Target: type II toxin-antitoxin system RelE/ParE family toxin, from Limosilactobacillus ingluviei (the sequence may be one domain of it)

Target sequence: MEVNYYHDQHGKSEIGEFIDRLAHSSQKQDVAVLKKLAYQIELLKGLGTNLGMPQAKFLKGYRHKLWELRPLPERVFYTTWDGKAFLLVSHYTKKQNKTDPRQIERALNLIDDWERRHRNG

Starting binder, a 66-residue minibinder: EMSIEEEVEALEEAQEEIAEYSGASEEDVLAVLLRIMREYGPEFFREHRELFEEDMRAYEEEEEDE

Computed backbone of the complex, before any changes:
Amino acid sequence: MEVNYYHDQHGKSEIGEFIDRLAHSSQKQDVAVLKKLAYQIELLKGLGTNLGMPQAKFLKGYRHKLWELRPLPERVFYTTWDGKAFLLVSHYTKKQNKTDPRQIERALNLIDDWERRHRNG
Amino acid sequence: EMSIEEEVEALEEAQEEIAEYSGASEEDVLAVLLRIMREYGPEFFREHRELFEEDMRAYEEEEEDE
Repeated sequence: MEVNYYHDQHGKSEIGEFIDRLAHSSQKQDVAVLKKLAYQIELLKGLGTNLGMPQAKFLKGYRHKLWELRPLPERVFYTTWDGKAFLLVSHYTKKQNKTDPRQIERALNLIDDWERRHRNG
Repeated sequence: EMSIEEEVEALEEAQEEIAEYSGASEEDVLAVLLRIMREYGPEFFREHRELFEEDMRAYEEEEEDE
């Protein structure tokens, strides 16, 4: 399956900027995150929704189907789009053992925005 | 620096671990890993295996959070 990035109405993509920032960093932690994320994206393309822990986790109970990729310590939220592709929407650094509910809500709002602009357009 | 034998061994180890932990079939995992090997080369693939194993240990400690 294809893997695409969320972008806003101006073409700005949080995930695109994140990857770009990691790609230009010489910090060992950032290099490791990028390598893990690249690998996990390739696994996601090939395995789809069969990809599970520890690389990906399904997050139950939200108004959209929501998963996270785990290029630790980062998380990258994603959903399915149009039944044929995955959409990476946002990321955050998890500093606690529990997922920050504000980050989940932010990801859900980005998916809402994406659907408004692409289903009825 | 990897020999063909080292490449095969690394591929087999990754296939088993990903299939065991992710729940994907071994055949599907192998197909993905062969594609990654072809596109990125064996050294890239092996380096990711090492980082992945570190994350596995951390994951087992974190998964209580749901």

Every structure here, and every gain, loss or absence of change, is a computed estimate and not a measurement.

## Trial 1

The template is always the best design so far; here it is the starting design. On the binder, Y40 sits in helix 2 and H48 in helix 3. Tell me whether Y40→H with H48→Y affects how the binder binds the target.

Result: It doesn't appear to. Predicted binding stays about the same, and the template is kept. The binder's Y40 hydrogen-bonds to and packs against target E42, while H40 hardly reaches it. H48's side chain hydrogen-bonds to the backbone of target K35 and packs on K35 and Y39. Y48 gives up that bond, packs on K36 and Y39, and hydrogen-bonds to Q55. Losses and gains may roughly cancel, though the two changes are not separated.

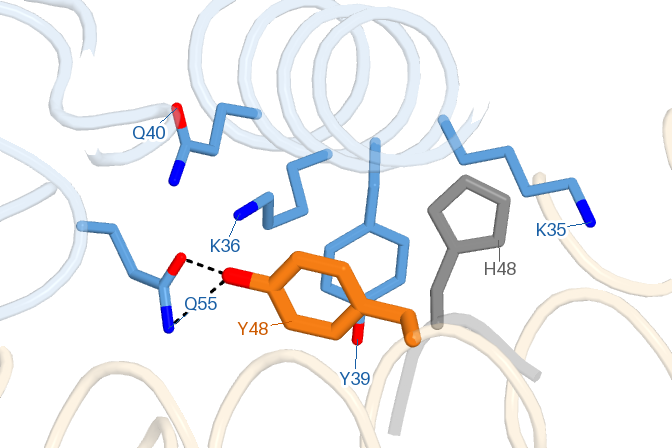
Close-up of H48→Y with target residues K35, K36, Y39, Q40 and Q55; the old side chain is gray, the new one orange and the target blue. Here and below, any dashes link polar atoms that lie close in one sampled model; the text follows the consensus of the predictions, so the two can differ.

## Trial 2

The same helix 3 position is changed alone. Choose one label for H48→Q: beneficial, detrimental, or neutral.

Result: Beneficial. The variant is predicted to be far better and becomes the template. Q48 keeps the side-chain hydrogen bond to the backbone of target K35 and the packing on Y39, but no longer packs on K35. Elsewhere, binder Y21 gains M53, I36 gains L43 and Y59 gains L72, while V29 loses L47, D55 loses its packing on K36 and M56 loses P54. An uncharged polar side chain plausibly suits this spot, but histidine makes the same bond, so the contacts don't explain the size of the gain.

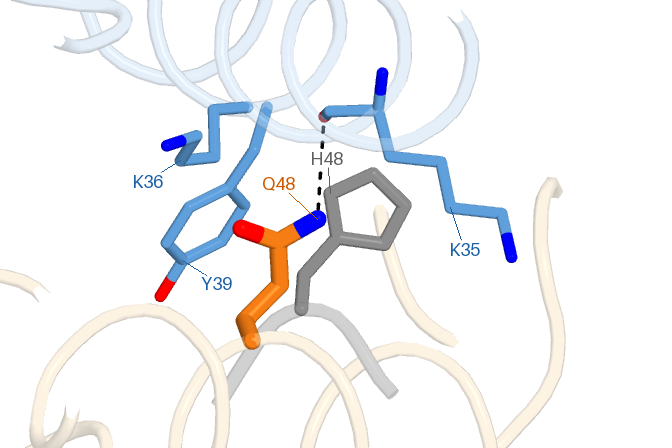
Close-up of H48→Q with target residues K35, K36 and Y39.

## Trial 3

Both changes fall in helix 3 of the binder, with Q48 now in the template. Is the E47→D, E63→W variant better, worse, or the same as the template for binding the target?

Result: The same, or close to it, by prediction; the template stays. E47 packs on target K35 and forms a salt bridge with it. D47 keeps the salt bridge but loses the packing, as a shorter side chain might. E63 only grazes R70, whereas W63 packs on P54 and L72. Binder L51 also gains K35. Why this extra aromatic contact brings no predicted benefit is not clear from the contacts.

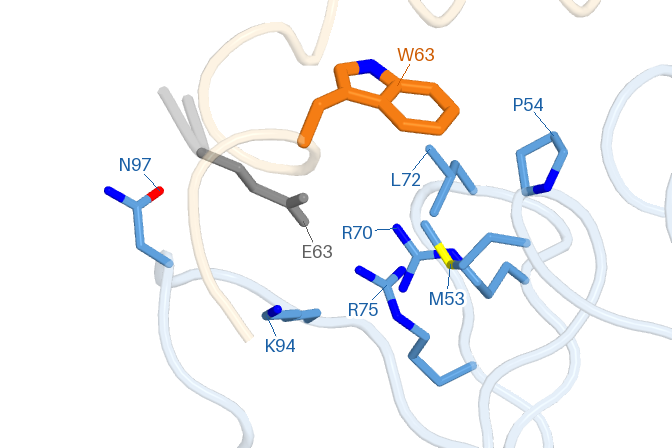
Close-up of E63→W with target residues M53, P54, R70, L72, R75, K94 and N97.

## Trial 4

Three acidic residues of helix 3 change together. Would swapping the template for the D55→E, E62→Q, E63→L variant improve the design against the target?

Result: No, a large setback is predicted, and the template stays. D55 forms a salt bridge with target K36 and packs on L72; E55 keeps both and adds packing on K36. Q62 touches N97 as lightly as E62 does. L63 loses a faint touch on R70, and binder V29 gains L47. These contacts don't account for so large a drop, and the trial can't say which change is responsible.

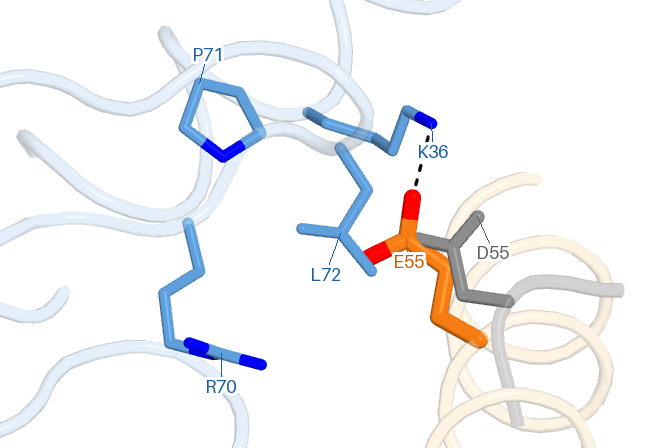
Close-up of D55→E with target residues K36, R70, P71 and L72.

## Trial 5

A14 lies in helix 1 of the binder. Tell me whether A14→S affects how the binder binds the target.

Result: It doesn't appear to. Predicted binding is about level, and the template stays. Both A14 and S14 make only slight contact with target Y39, while binder V29 gains L47. Swapping one small side chain for another at such a light contact probably leaves little to win or lose.

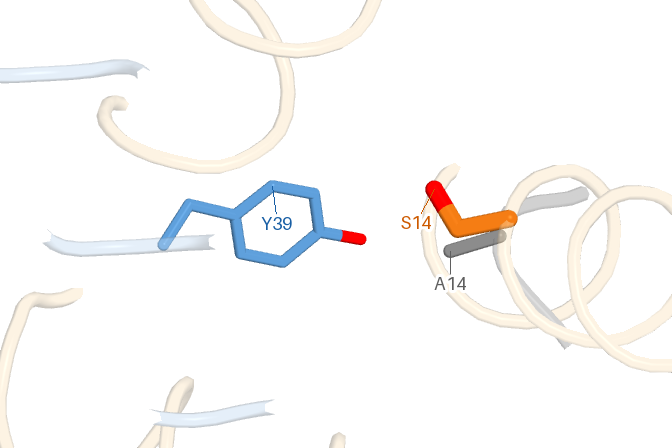
Close-up of A14→S with target residue Y39.

## Trial 6

A24 is in the loop between the binder's first two helices, and F44 is in helix 3. Choose one label for A24→V with F44→A: beneficial, detrimental, or neutral.

Result: Detrimental. Predicted binding is plainly worse, and the template stays. A24 lightly touches target L47 and N50, and the larger V24 packs on both. F44 packs on target Y39, but A44 has no steady contact. Binder L51 gains K35, D55 gains packing on K36 and M56 gains P54. Losing a large aromatic side chain beside Y39 may outweigh these gains, though the two changes are not separated.

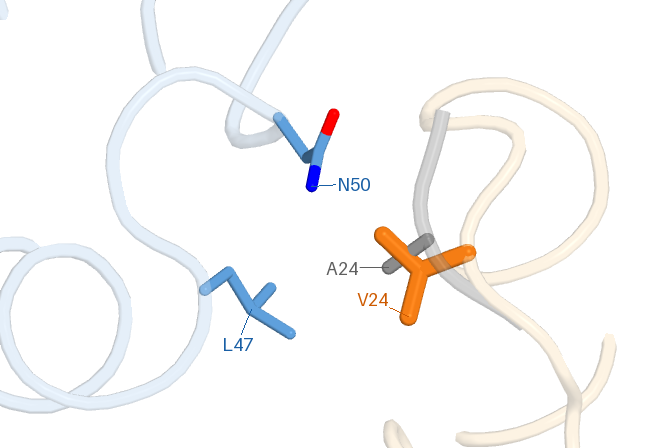
Close-up of A24→V with target residues L47 and N50.

## Trial 7

Position 63 in helix 3 is now changed alone. Is the E63→S variant better, worse, or the same as the template for binding the target?

Result: The same, as far as the prediction can tell; the template stays. E63 only brushes target R70, and S63 has no steady contact at all. Elsewhere, binder R35 gains a salt bridge with E42. A side chain that does so little at the interface probably has little to lose.

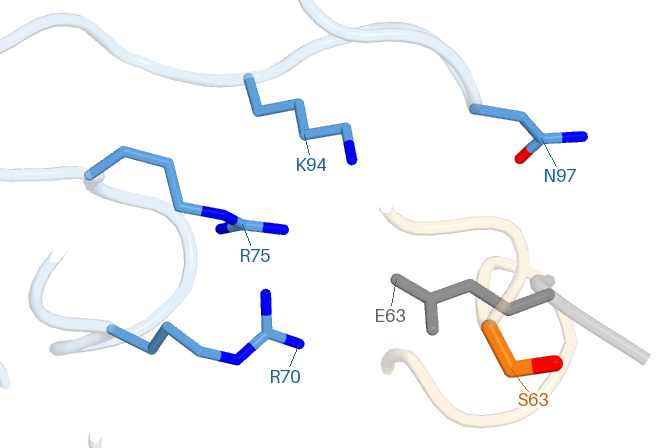
Close-up of E63→S with target residues R70, R75, K94 and N97.

## Trial 8

All three changes are in helix 3. Would swapping the template for the F44→Y, D55→G, E63→K variant improve the design against the target?

Result: No, a plain setback is predicted, and the template stays. Y44 keeps F44's packing on target Y39 and adds a side-chain hydrogen bond to its backbone. G55 loses D55's salt bridge with K36 and only skims P54, R70 and L72. K63 has no steady contact. Binder V29 gains L47, R35 gains a salt bridge with E42 and E54 gains one with K36, while Y21 loses P54 and Y59 loses L72. Glycine has no charged side chain, so the change at 55 is a plausible cost, but it is not tested alone.

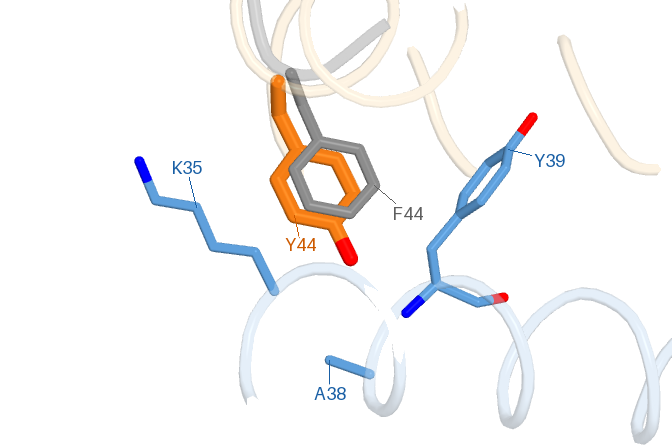
Close-up of F44→Y with target residues K35, A38 and Y39.

## Trial 9

A24 is in the first loop and V32 in helix 2. Tell me whether A24→I with V32→Y affects how the binder binds the target.

Result: It seems to: predicted binding weakens greatly, and the template stays. I24 packs on target L47 and N50, which A24 barely meets. V32 packs on L43, G46 and L47; Y32 keeps the first two, loses L47, packs on E42 and hydrogen-bonds to its backbone. Binder I36 loses L43. The bulkier, more polar tyrosine may suit this largely nonpolar patch poorly, though the change at 24 could also contribute.

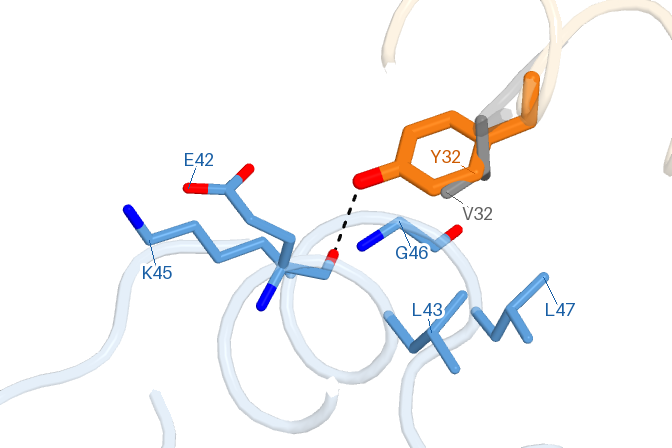
Close-up of V32→Y with target residues E42, L43, K45, G46 and L47.

## Trial 10

S22 sits in the first loop and Y59 in helix 3. Choose one label for S22→T with Y59→D: beneficial, detrimental, or neutral.

Result: Detrimental. Predicted binding is plainly worse, and the template stays. S22 lightly touches target N50 and G52, while T22 packs on N50 and L51. Y59 packs on target L72; D59 still does, and adds a salt bridge with R70. Giving up a large aromatic side chain may cost more than the new charge pair returns, but the changes are not separated.

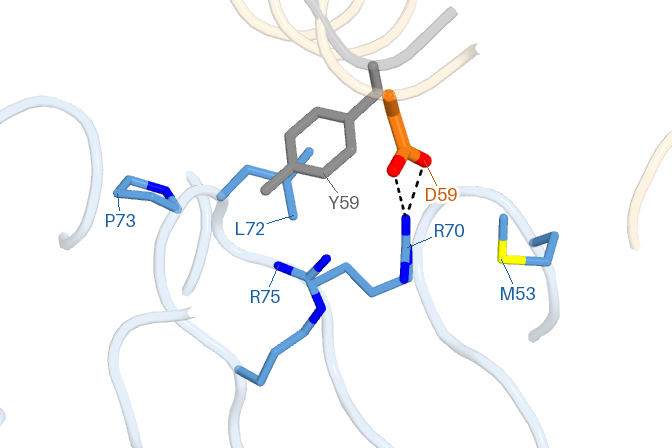
Close-up of Y59→D with target residues M53, R70, L72, P73 and R75.

## Trial 11

Y21 is in helix 1, with F52 and M56 in helix 3. Is the Y21→H, F52→L, M56→T variant better, worse, or the same as the template for binding the target?

Result: Better, by a plain predicted margin, and it becomes the template. Y21 packs on target M53 and P54, while H21 keeps only M53. L52 still packs on P54 as F52 does, and neither M56 nor T56 makes steady contact. Binder A24 gains N50 and V29 gains L47. Leucine is smaller than phenylalanine but still nonpolar, which fits the contact kept with P54. Nothing here shows which of the three changes matters.

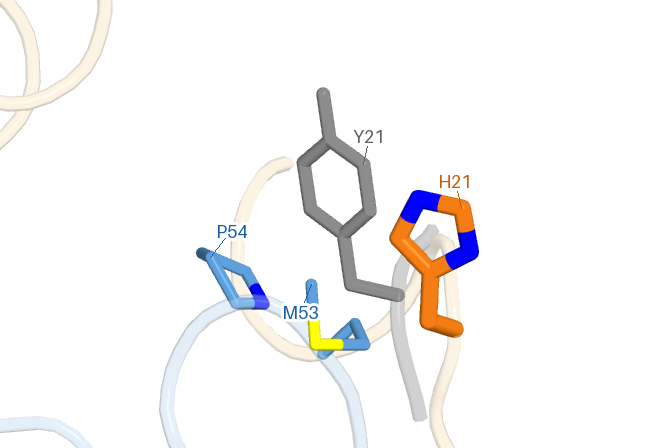
Close-up of Y21→H with target residues M53 and P54.

## Trial 12

L51 lies in helix 3 of the binder. Would swapping the template for the L51→V variant improve the design against the target?

Result: No, a large setback is predicted, and the template stays. L51 packs on target A32 and K36, while V51 keeps only K36. Elsewhere, binder A24 loses N50 and E62 loses a salt bridge with R75. Valine is shorter than leucine, which probably explains the lost contact with A32. As this is the only change, the predicted drop belongs to it.

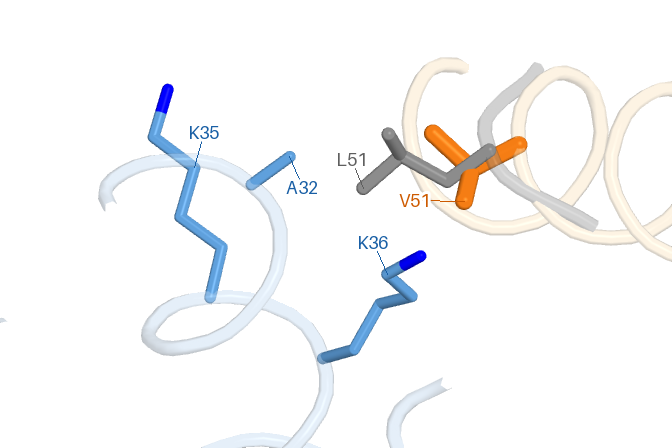
Close-up of L51→V with target residues A32, K35 and K36.

## Trial 13

A19 is in helix 1, E39 in helix 2 and D55 in helix 3. Tell me whether A19→V, E39→K and D55→E together affect how the binder binds the target.

Result: They don't appear to. Predicted binding is about the same, and the template stays. Position 19 has no steady contact either way. E39 lies near target E42, a clash of like charges; K39 forms a salt bridge with E42 but comes close to K45, another like charge. E55 keeps D55's salt bridge with K36 and packing on L72, and adds a side-chain hydrogen bond to the backbone of L72. Binder L51 gains K35 and A24 loses N50. The charge swap at 39 is plausibly mixed in effect, and the group result hides each change's share.

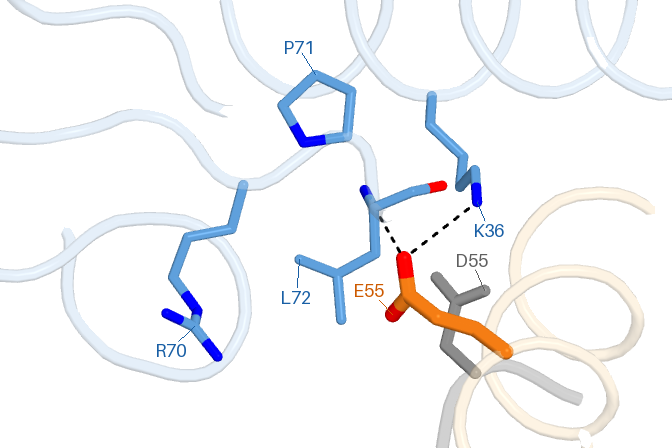
Close-up of D55→E with target residues K36, R70, P71 and L72.

## Trial 14

One change from the previous trial is now made alone, on the same template. Choose one label for D55→E: beneficial, detrimental, or neutral.

Result: Detrimental. The variant is predicted to be far worse, and the template stays. E55 again keeps the salt bridge with target K36 and the packing on L72, and adds the hydrogen bond to L72's backbone. The only listed loss is binder A24's contact with N50. The contacts therefore don't explain the drop. Since the previous trial holds level with the same change, A19→V and E39→K seem, together or singly, to offset its predicted cost.

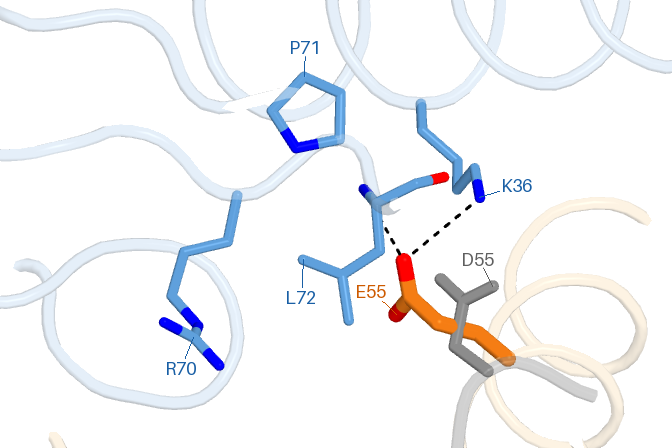
Close-up of D55→E made alone, with target residues K36, R70, P71 and L72.

## Trial 15

D28 is in helix 2, with L51 and E62 in helix 3. Is the D28→E, L51→V, E62→M variant better, worse, or the same as the template for binding the target?

Result: Worse, by a large predicted margin; the template stays. In the template, D28 lightly touches target L47, L51 packs on A32 and K36, and E62 packs on K94 and forms salt bridges with R75 and K94. The variant's placement on the target is too uncertain for its new contacts to be read. L51→V alone already carries a large predicted cost, and uncharged methionine cannot replace E62's salt bridges, but the shares remain unknown.

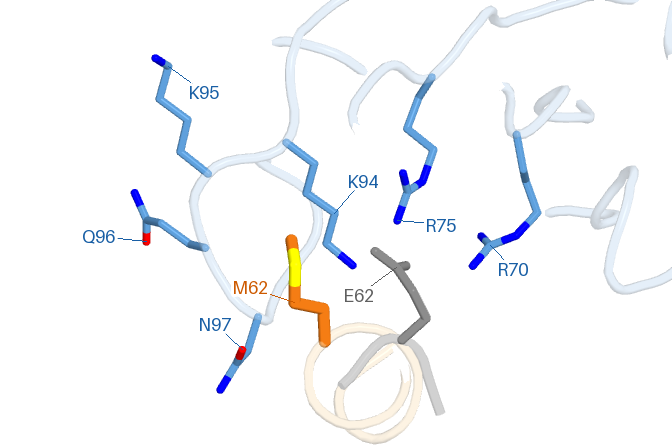
Close-up of E62→M with target residues R70, R75, K94, K95, Q96 and N97.

## Trial 16

A14 is in helix 1, E61 in helix 3 and E66 at the binder's tail. Would swapping the template for the A14→K, E61→K, E66→D variant improve the design against the target?

Result: No, a large setback is predicted, and the template stays. K14 loses A14's faint touch on target Y39. K61 lightly meets N97, where E61 has no steady contact. E66 grazes K60, while D66 forms salt bridges with K57 and K94. Binder Y40 gains a hydrogen bond to E42; Y59 gains P54 and a side-chain hydrogen bond to R70's backbone but loses P73. I18 loses L43 and L52 loses P54. Lost nonpolar packing may outweigh the new charge pairs, though no single change can be blamed.

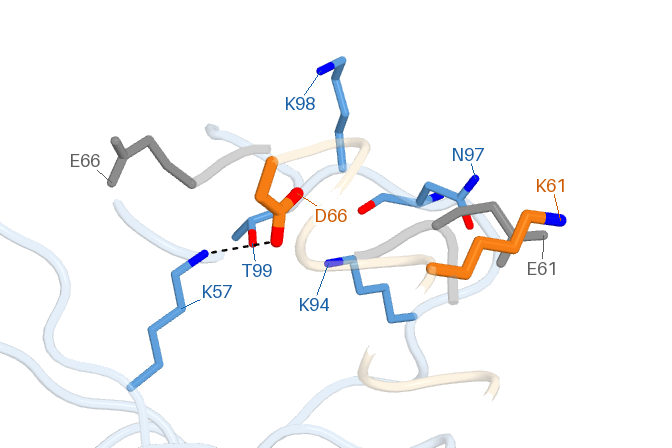
Close-up of E66→D and E61→K, with the old binder laid onto the new pose and target residues K57, K94, N97, K98 and T99.

## Trial 17

E20 is in helix 1 and E39 in helix 2. Tell me whether E20→R with E39→K affects how the binder binds the target.

Result: It seems to: predicted binding improves plainly, and the variant becomes the template. Position 20 has no steady contact before or after. E39 sits near target E42 with the same charge, while K39 forms a salt bridge with it. Binder Y40 loses its packing on E42. Replacing repulsion with attraction is a plausible reason for the gain, but E20→R comes along with it and may contribute.

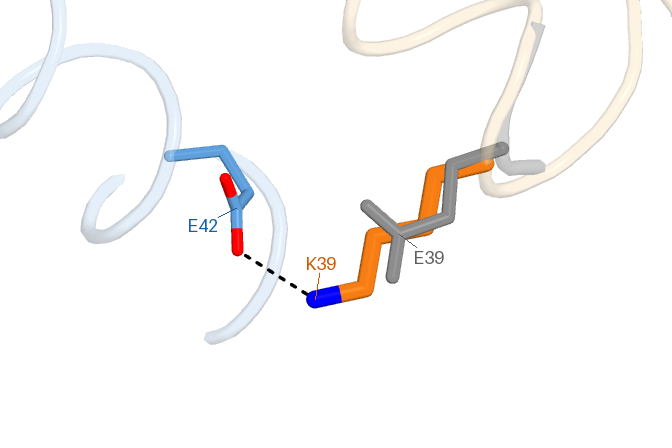
Close-up of E39→K with target residue E42.

## Trial 18

A14 is in helix 1, S22 in the first loop and D28 in helix 2. Choose one label for A14→S, S22→A and D28→E together: beneficial, detrimental, or neutral.

Result: Detrimental. The variant is predicted to be far worse, and the template stays. S14 loses a faint touch on target Y39. A22 still grazes N50 but no longer G52, and E28 meets L47 as lightly as D28 does. Binder Y40 regains its packing on E42. Such small shifts don't explain a large drop. A14→S alone is neutral on an earlier template, so suspicion falls on the other two changes or on the combination.

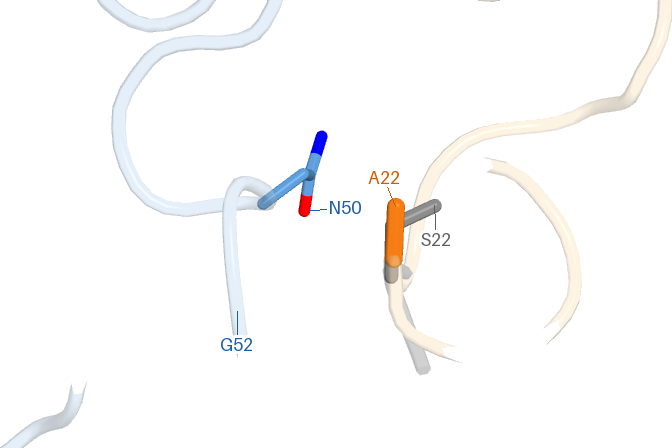
Close-up of S22→A with target residues N50 and G52.

## Trial 19

E17 is in helix 1 and Q48 in helix 3. Is the E17→I, Q48→F variant better, worse, or the same as the template for binding the target?

Result: Worse, by a large predicted margin; the template stays. I17 loses E17's slight touch on target P54. F48 still packs on Y39 but loses Q48's side-chain hydrogen bond to the backbone of K35. Binder D55 gains hydrogen bonds to Y39 and Q40, and Y59 gains M53. A24 loses N50, and both I36 and F45 lose Y39. Phenylalanine's side chain cannot make the hydrogen bond that glutamine makes, a plausible part of the cost.

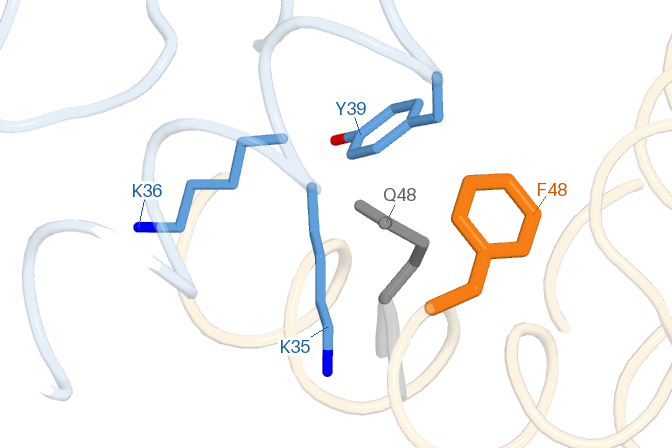
Close-up of Q48→F with target residues K35, K36 and Y39.

## The best design

The overall best is the variant from Trial 17. It carries E20→R, Y21→H, E39→K, H48→Q, F52→L and M56→T, and is predicted to be far better than the starting design.

Final binder: EMSIEEEVEALEEAQEEIARHSGASEEDVLAVLLRIMRKYGPEFFREQRELLEEDTRAYEEEEEDE

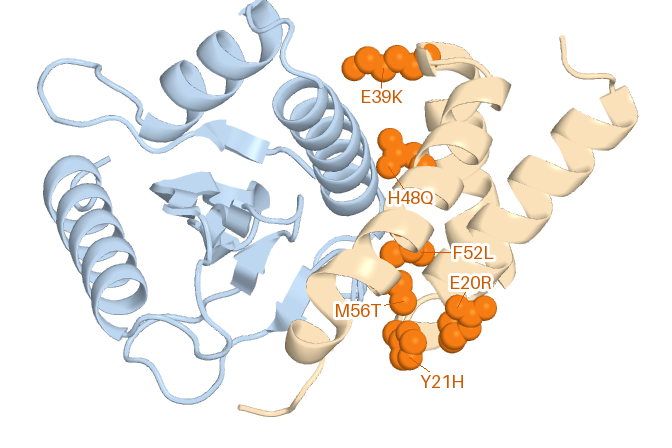
The whole final complex, with the target pale blue, the binder pale orange and the side chains that differ from the start shown as orange spheres.

## What this target wants from a binder

The predictions favor a nonpolar core from helices 2 and 3. Binder V32 covers target L43, G46 and L47, I36 meets Y39, E42 and L43, and L51 packs on A32 and K36. Leucine at 51 has the clearest support, since shortening it to valine alone is costly. Tyrosine at 32 is best avoided, though its trial also changes position 24.

Around target Y39, the predictions favor an aromatic side chain at 44, with the caution that both replacements there come with other changes. At 48 they favor glutamine, which packs on Y39 and bonds to K35's backbone. Phenylalanine lacks that bond and comes in a far weaker variant.

Charge should answer charge. E47 pairs with target K35, D55 with K36 and E62 with R75, while K39 pairs with E42. Aspartate at 55 is favored over glutamate on its own, for reasons the contacts don't show. The benefit of lysine at 39 is likely but not isolated.

Near target P54, L72 and P73, the predictions favor nonpolar L52 and aromatic Y59, although neither is tested alone. Position 63 tolerates serine and seems to offer little. More contacts do not guarantee a better prediction: several variants gain them and still fall behind.